Researcher: The target is phosphoglycerate mutase from Lactobacillales.

Target sequence: MKVYLIRHSQPDFTQVDKAGYVGYGRDLTRLTTKGIQIADKVAQSPIFDKMQLLLVSPYTRTMETAMEFVKYNDVPTQVELLLHEWRPDKTGRKLEGYQQVKSAYNDYVHGTHNSGFDYETPQDIINRVESVLDKYKNKYSCIGCVTHGQVIRQMVGLNLKTQIPYCGIYQIDYD

Starting minibinder: MSFEETVALLKRLFEKAEKHPKADFEELFDVSVILDEVMEKGPGSKYTIEDILILIDRLREILKR

The predicted pose of the binder on its target:
């Protein structure tokens, strides 16, 4: 099965940060006006012409990106929970600040346990994303996923120095 | 520029970007991890001057927002 992994467009955290939204509350934020324009341009990509299904992570930024794609393309679309971004703590412990999330990220990159958080490992990301793709691999030959930077990094095998641009398109073969 | 001069530039831009109101945390975290290694290991790090210049360009984009 051919899978297109697409990063969400540019989010605007200004309003949610001013209003004190924390944890998943920050993920309620919308795309910037520029973020919508980027998604509209990418919606014209030929990858959608043969795409049989578009899966979307349940964040506003990924859903708004997909909304722009489906304005110009007749692709059945549904939400998939397990396409979510990297979790800095799997126990659901509240991470409220930049420094706490940064500490968990350092552990995730190095395979260390200095932060005391139960961070989602590279293998944890791969396992949950493969559990999604397994549901579709015998039904479809070409699908898309609107997802996040760490998901794409792990599924494609990208190193830390590689930038994943907003609405960046990556292809894998999943069998 | 030398390796040391390039790292010094990366560090200055990172400190500005870390305070930038439109910087995304994920964009900063990758740079932070690489900066810590190149500061610790110097020219013995696995990252080249070219790798560091790529990160400088990413930070300059953030600072233009």
């Amino acid at each position: 099965m051919k899978v297109y992994l697409i990063r969400h467009s540019q989010p605007d955290f200004t309003q949610v940060d001013k209003a004190g939204y924390v944890g998943y509350g920050r993920d309620l934020t919308r795309l910037t006006t520029k973020g919508i324009q980027i998604a509209d341009k990418v919606a014209q990509s030929p990858i959608f012409d043969k795409m049989q299904l578009l899966l979307v992570s349940p964040y506003t930024r990924t859903m708004e990106t997909a909304m722009e794609f489906v304005k110009y393309n007749d692709v059945p679309t549904q939400v998939e929970l397990l396409l979510h971004e990297w979790r800095p703590d799997k126990t659901g412990r509240k991470l409220e600040g930049y420094q706490q999330v940064k500490s968990a990220y350092n552990d995730y990159v190095h395979g260390t346990h200095n932060s005391g958080f139960d961070y989602e490992t590279p293998q944890d990301i791969i396992n949950r994303v493969e559990s999604v793709l397994d549901k579709y691999k015998n039904k479809y030959s070409c699908i898309g996923c609107v997802t996040h930077g760490q998901v794409i990094r792990q599924m494609v095998g990208l190193n830390l120095k590689t930038q994943i641009p907003y609405c960046g398109i990556y292809q894998i073969d999943y069998d | 520029m030398s390796f040391e001069e390039t790292v010094a530039l990366l560090k200055r831009l990172f400190e500005k970007a870390e305070k930038h109101p439109k910087a995304d945390f994920e964009e900063l975290f990758d740079v932070s991890v690489i900066l810590d290694e190149v500061m610790e290991k110097g020219p013995g790090s696995k990252y080249t001057i070219e790798d560091i210049l790529i990160l400088i360009d990413r930070l300059r984009e953030i600072l233009k927002r």

Modeller: All structures and effects here come from prediction, and none has been confirmed by experiment.

Researcher: What do F25W and R58W do together in the binder?

Modeller: The modelled interaction gets stronger, so this variant becomes the parent sequence. In the binder's second helix, W25 keeps the phenylalanine's contacts with target R26 and Y98, and its larger ring also reaches G97 and V101. In the third helix, W58 still lies against target Q163 but loses arginine's hydrogen bond to the K161 backbone. Binder E27 also gains a salt bridge to target R7, and it and binder R65 hydrogen-bond to target Y166. Neither swap can take the credit alone.

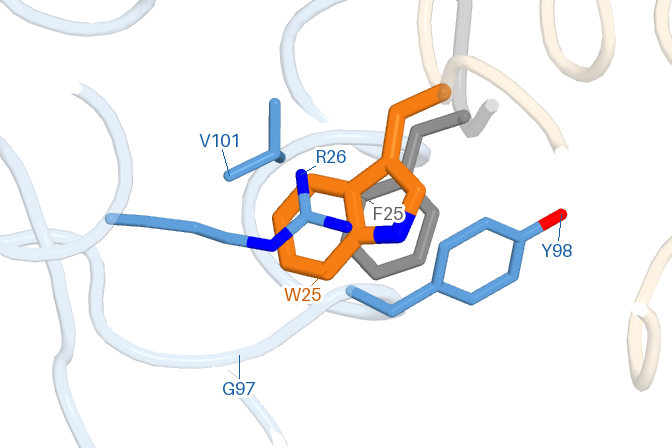
F25W beside target R26, G97, Y98 and V101, with the old side chain gray, the new one orange and the target blue. In every panel, a dashed line is a polar contact in that particular model; the discussion ignores those that don't recur across predictions.

Researcher: What about W25F with F29Q?

Modeller: That variant is far inferior by the score. F25 lets go of target R26 and G97. In the same helix, F29 lies against target Y98, V101, K102 and Y105, whereas glutamine touches only Y105. Both swaps shrink the contact with this largely nonpolar patch, a likely cause.

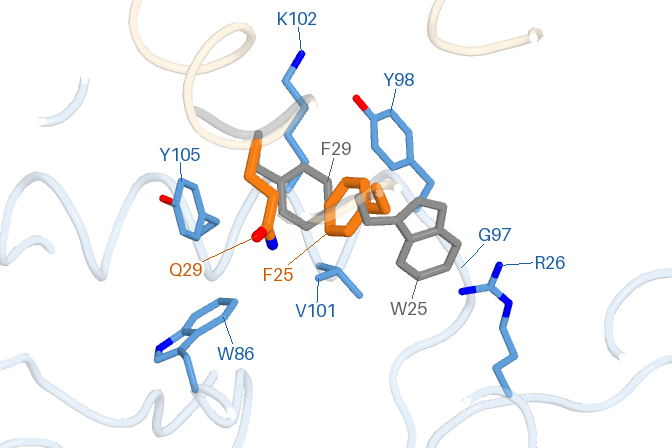
W25F and F29Q with target R26, Y98, V101, K102 and Y105.

Researcher: And S32R, further along the second helix?

Modeller: It is predicted to be highly damaging. The serine only grazes target K102, while arginine presses against it, so the two positive charges probably repel.

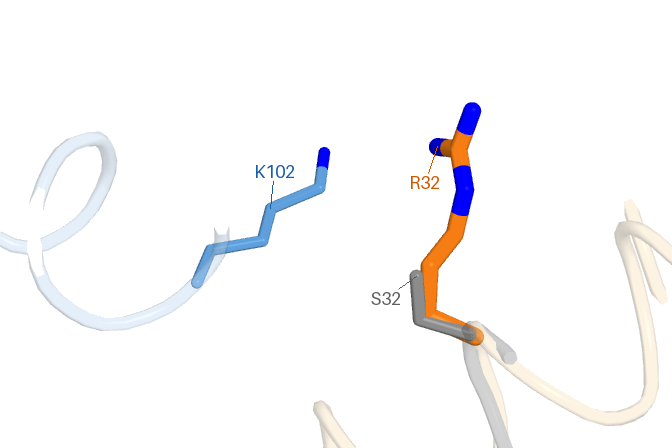
S32R beside target K102.

Researcher: Can tyrosine replace the tryptophan, as W25Y?

Modeller: The modelled interaction gets weaker. Tyrosine keeps target R26 and Y98 but misses G97 and V101, suggesting that the broader indole ring covers this surface better.

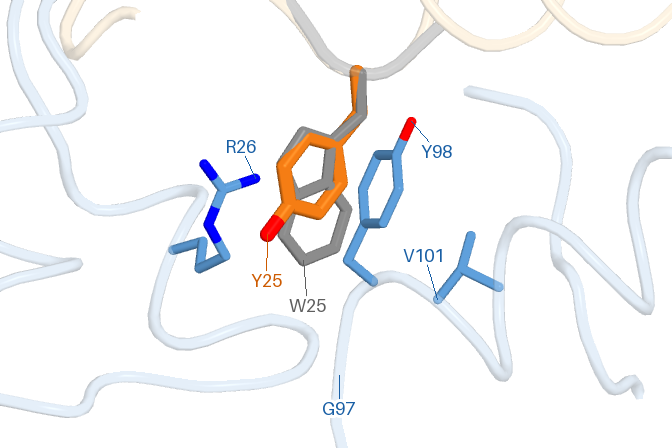
W25Y with target R26, G97, Y98 and V101.

Researcher: How do F14I and D30S fare?

Modeller: They are predicted to be tolerated, with little change, and the parent sequence stays. In the first helix, F14 only brushes target Y98, and isoleucine makes no lasting contact. In the second, S30 keeps target L160 but gives up aspartate's hydrogen bond to Y105 and salt bridge to R153. Those polar links appear dispensable, unless the swaps offset each other.

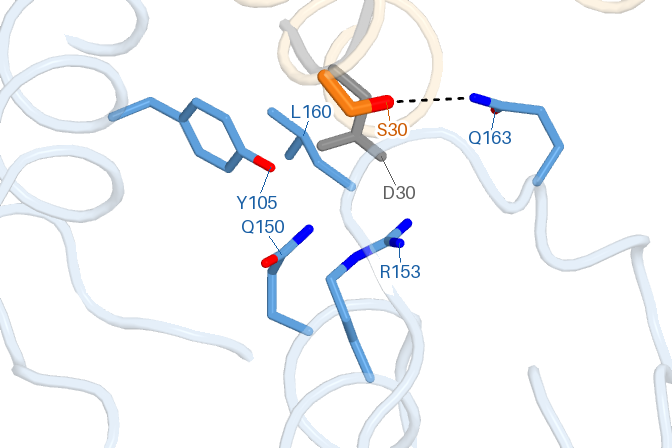
D30S with target Y105, R153 and L160.

Researcher: What happens with E27D?

Modeller: It is computed to be favorable and joins the parent sequence. This second-helix residue keeps its salt bridge to target R7, though it loses its packing against R7 and its hydrogen bond to Y166. The shorter acid may hold the charge pair with less flexibility, but the contacts alone don't explain the gain.

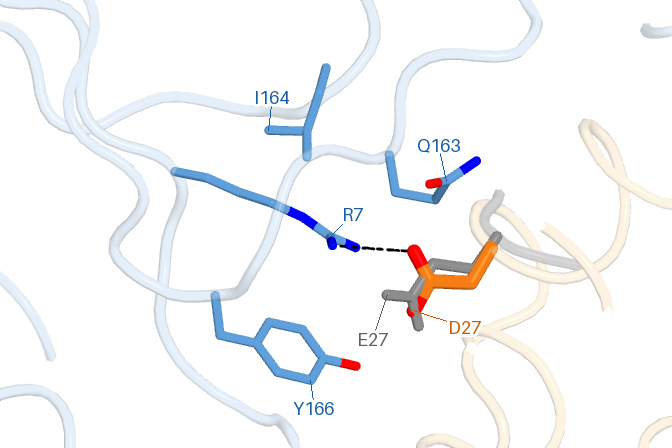
E27D with target R7 and Y166.

Researcher: And K64N, near the binder's C-terminus?

Modeller: The score is essentially unchanged, so the swap isn't kept. The lysine has no lasting contact and asparagine only skims target K34, as fits a position outside the main interface.

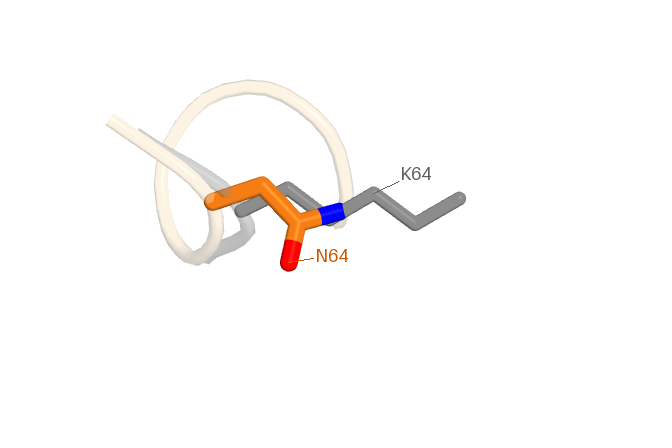
K64N, with no target residue near enough to be drawn.

Researcher: What does L28P do in the second helix?

Modeller: The modelled interaction gets much weaker. Either residue makes only glancing contact with target Y98, but binder S32 loses a hydrogen bond to target K102. Proline may distort the helix here, between binder W25 and F29.

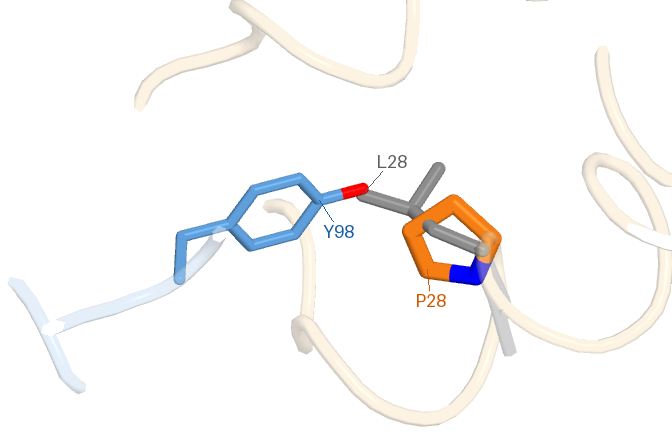
L28P beside target Y98.

Researcher: How about V33N, in the same helix?

Modeller: It is computed to be strongly unfavorable. Valine nestles among target Y105, V109 and L160. Asparagine keeps only V109 and adds a hydrogen bond to N106, apparently a poor trade for that hydrophobic fit.

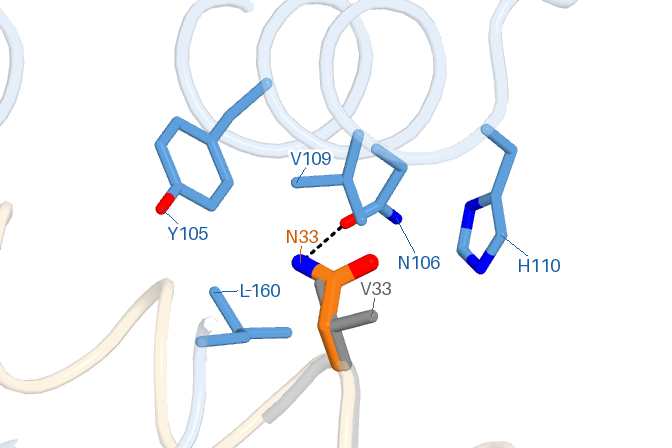
V33N with target Y105, N106, V109 and L160.

Researcher: What comes of D30F with R65H?

Modeller: The variant is far inferior by the score. F30 rests against target R153, L160 and Q163 without aspartate's polar links, and binder V33 and I34 both lose target L160. At the binder's tail, histidine loses arginine's hydrogen bond and packing with target Y166. Since the variant with S30 tolerates losing the aspartate, crowding by the ring or the change at the tail seems the likelier cause.

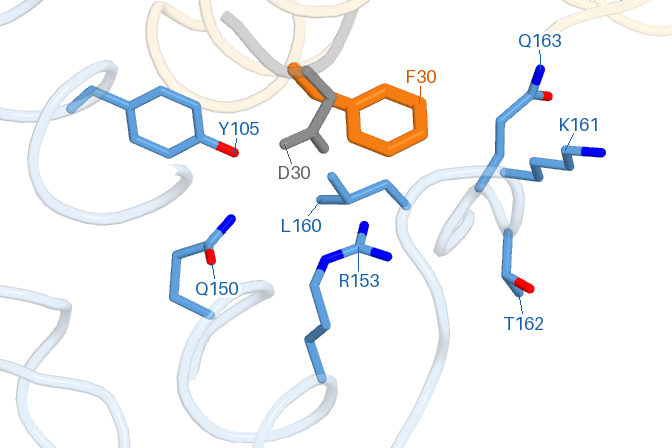
D30F with target Y105, R153, L160 and Q163.

Researcher: What does F29Q do alone?

Modeller: It is predicted to be severely damaging. Glutamine keeps target Y105 but loses Y98, V101 and K102. Binder E18 also loses its salt bridge to target K102, and binder W25 comes off target R26, so the ring seems to steady its neighbors too.

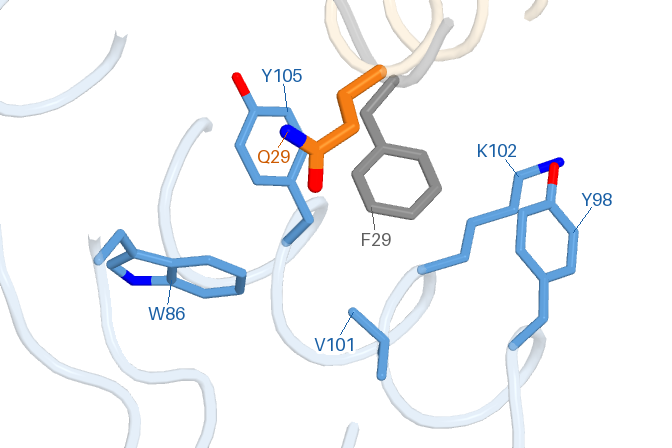
F29Q with target Y98, V101, K102 and Y105.

Researcher: And K22L with E26M?

Modeller: This pair is superior by the score, and both swaps are carried forward. In the loop before the second helix, K22 has no stable partner, whereas leucine lies against target D12 and T32. E26 hydrogen-bonds to the target's G149 backbone but sits near the like charge of E85. Methionine removes that charge and settles against target W86, Y105 and Q150. Added packing and relief of repulsion could both contribute.

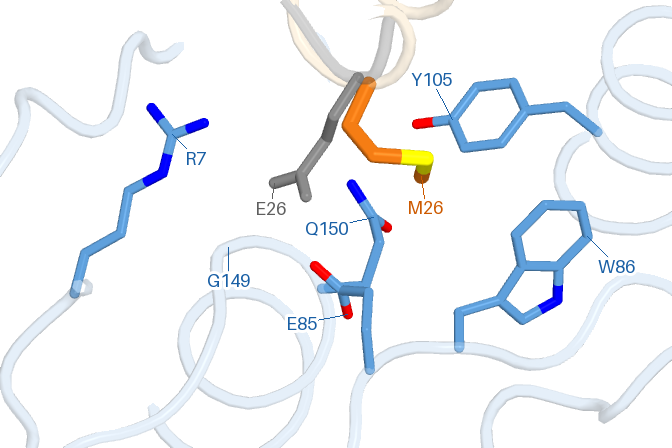
E26M with target E85, W86, Y105, G149 and Q150.

Researcher: How does F29Q behave on this parent sequence?

Modeller: The modelled interaction gets weaker, though less sharply than before. Glutamine now holds target K102 as well as Y105, but still loses Y98 and V101, and binder E18 again loses its salt bridge to target K102. An amide seems unable to stand in for the ring.

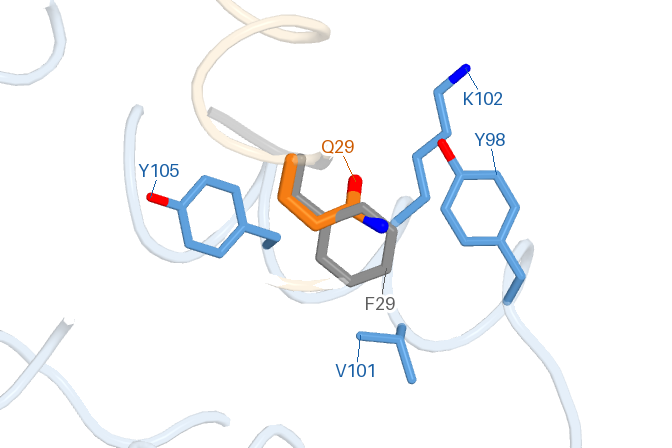
F29Q with target Y98, V101, K102 and Y105.

Researcher: What about F14V with W25Y?

Modeller: Together they are computed to be very unfavorable. V14 gives up a faint contact with target Y98, and Y25 again misses G97 and V101. Binder L22 also loses target T32, and binder R65 its hydrogen bond to target Y166. The drop exceeds that of W25Y alone, but the parent sequence differs too, so F14V may not be the reason.

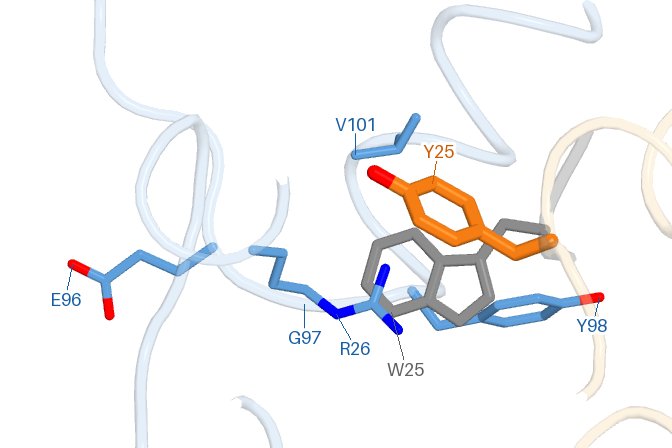
W25Y with target R26, G97, Y98 and V101.

Researcher: And D24L, just before the second helix?

Modeller: It is inferior by the score. Leucine keeps target F13 and adds P11, but cannot make aspartate's salt bridge to R7. Binder R65 also loses its hydrogen bond to target Y166. The charge pair appears to be worth more than the extra nonpolar contact.

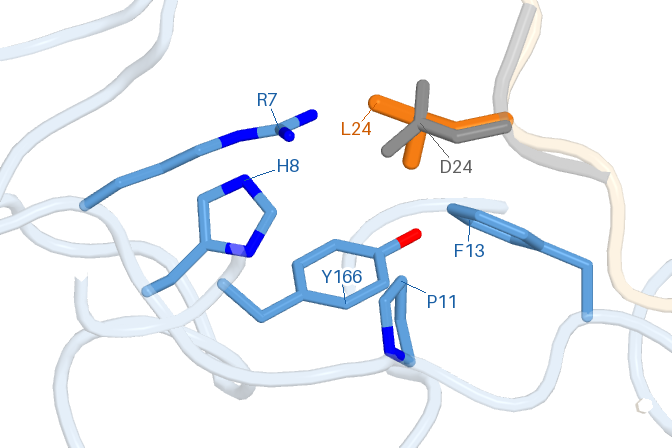
D24L with target R7, P11 and F13.

Researcher: What is the effect of two loop swaps, P21N and Y47E?

Modeller: They are predicted to be damaging. N21 keeps proline's contact with target T14 and adds hydrogen bonds to D17 and, backbone to backbone, F13. E47 trades tyrosine's packing on target K161 for a salt bridge. Meanwhile binder V33 loses target V109, binder R65 loses its hydrogen bond to target Y166, and binder K41 nears the like charge of target K161. These shifts may outweigh the new polar bonds.

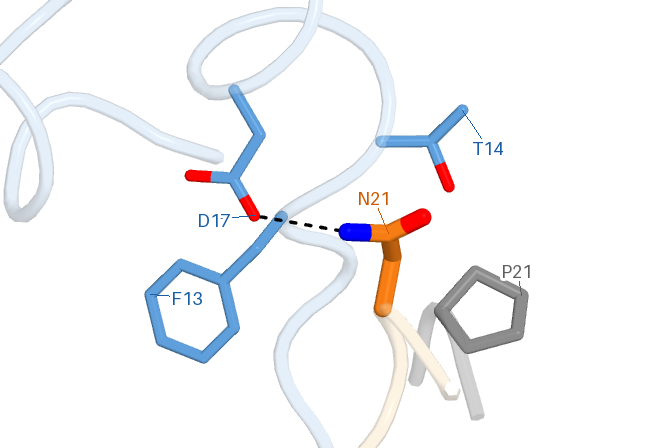
P21N with target F13, T14 and D17.

Researcher: How about W25E with F29Q?

Modeller: The modelled interaction gets far weaker. E25 forms a salt bridge with target R26 and still touches Y98, but loses G97 and V101. Q29 also loses V101, and binder E18 detaches from target Y98 and K102. Polar side chains apparently cannot replace the two rings, even with a matching charge.

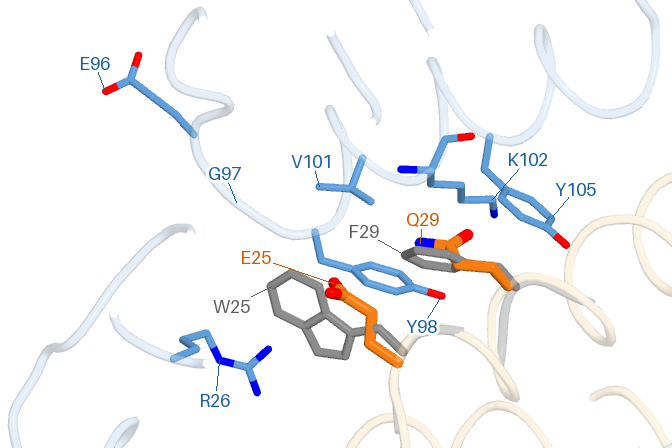
F29Q and W25E with target R26, G97, Y98, V101, K102 and Y105.

Researcher: And D51Y with L55M, in the third helix?

Modeller: That variant is much inferior by the score. Tyrosine replaces the salt bridge to target K161 with a hydrogen bond to its backbone, and methionine leans on a lysine that leucine scarcely reaches. Binder I34 loses target K161, and binder S32 its hydrogen bond to target K102. Lost charge pairing or crowding could be responsible.

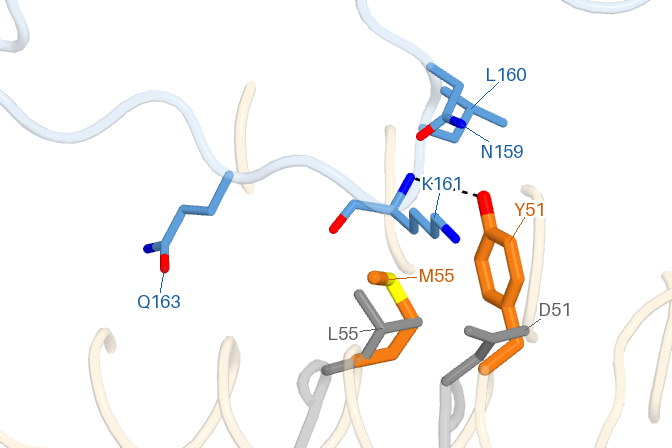
D51Y and L55M with target K161 and Q163.

Researcher: What does D30P do?

Modeller: It is predicted to be advantageous and is kept. Proline gives up the salt bridge to target R153 and the hydrogen bond to Y105, and instead packs against Y105 as well as L160. Binder M26 gains contact with target E85 and binder D27 a hydrogen bond to target Y166, though binder S32 loses its bond to target K102. A compact nonpolar residue seems to suit this spot, but the contacts don't show why the helix accepts proline here and not at 28.

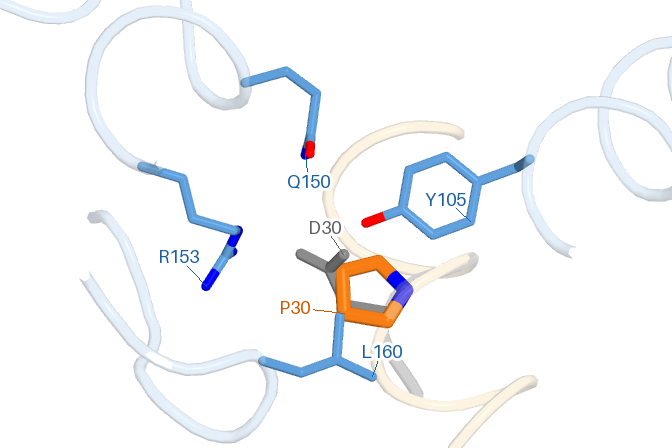
D30P with target Y105, R153 and L160.

Researcher: Which design is best overall?

Modeller: The one carrying K22L, F25W, E26M, E27D, D30P and R58W. It is far superior to the start by the score, and its interface is predicted with confidence.

Final sequence: MSFEETVALLKRLFEKAEKHPLADWMDLFPVSVILDEVMEKGPGSKYTIEDILILIDWLREILKR

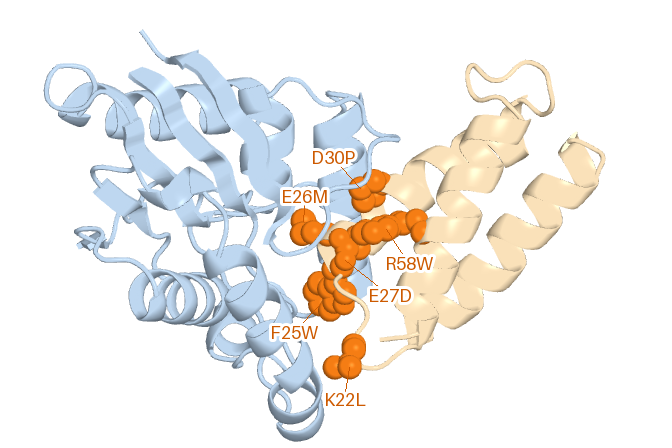
The final complex, with the target pale blue, the binder pale orange and side chains that differ from the start as orange spheres.

Researcher: What does this target want from a binder?

Modeller: The predictions favor a nonpolar face on the binder's second helix. Tryptophan at 25 and phenylalanine at 29 cover the target's Y98 and V101 patch, while compact P30 and V33 meet target Y105 and L160. Binder L22, M26 and W58 belong to favored variants, though each arrives with another swap.

Around that face, the predictions favor aspartates at binder 24 and 27 opposite target R7. Binder E18 pairs with target K102, D51 with target K161 and R65 with target Y166, although their individual value is less certain.

They disfavor tyrosine at binder 25, polar residues at 29 and 33, proline at 28 and a positive charge at 32 facing target K102. A bulky ring at 30 is also suspect. Extra hydrogen bonds or salt bridges are not predicted to make up for lost packing at the core of the interface.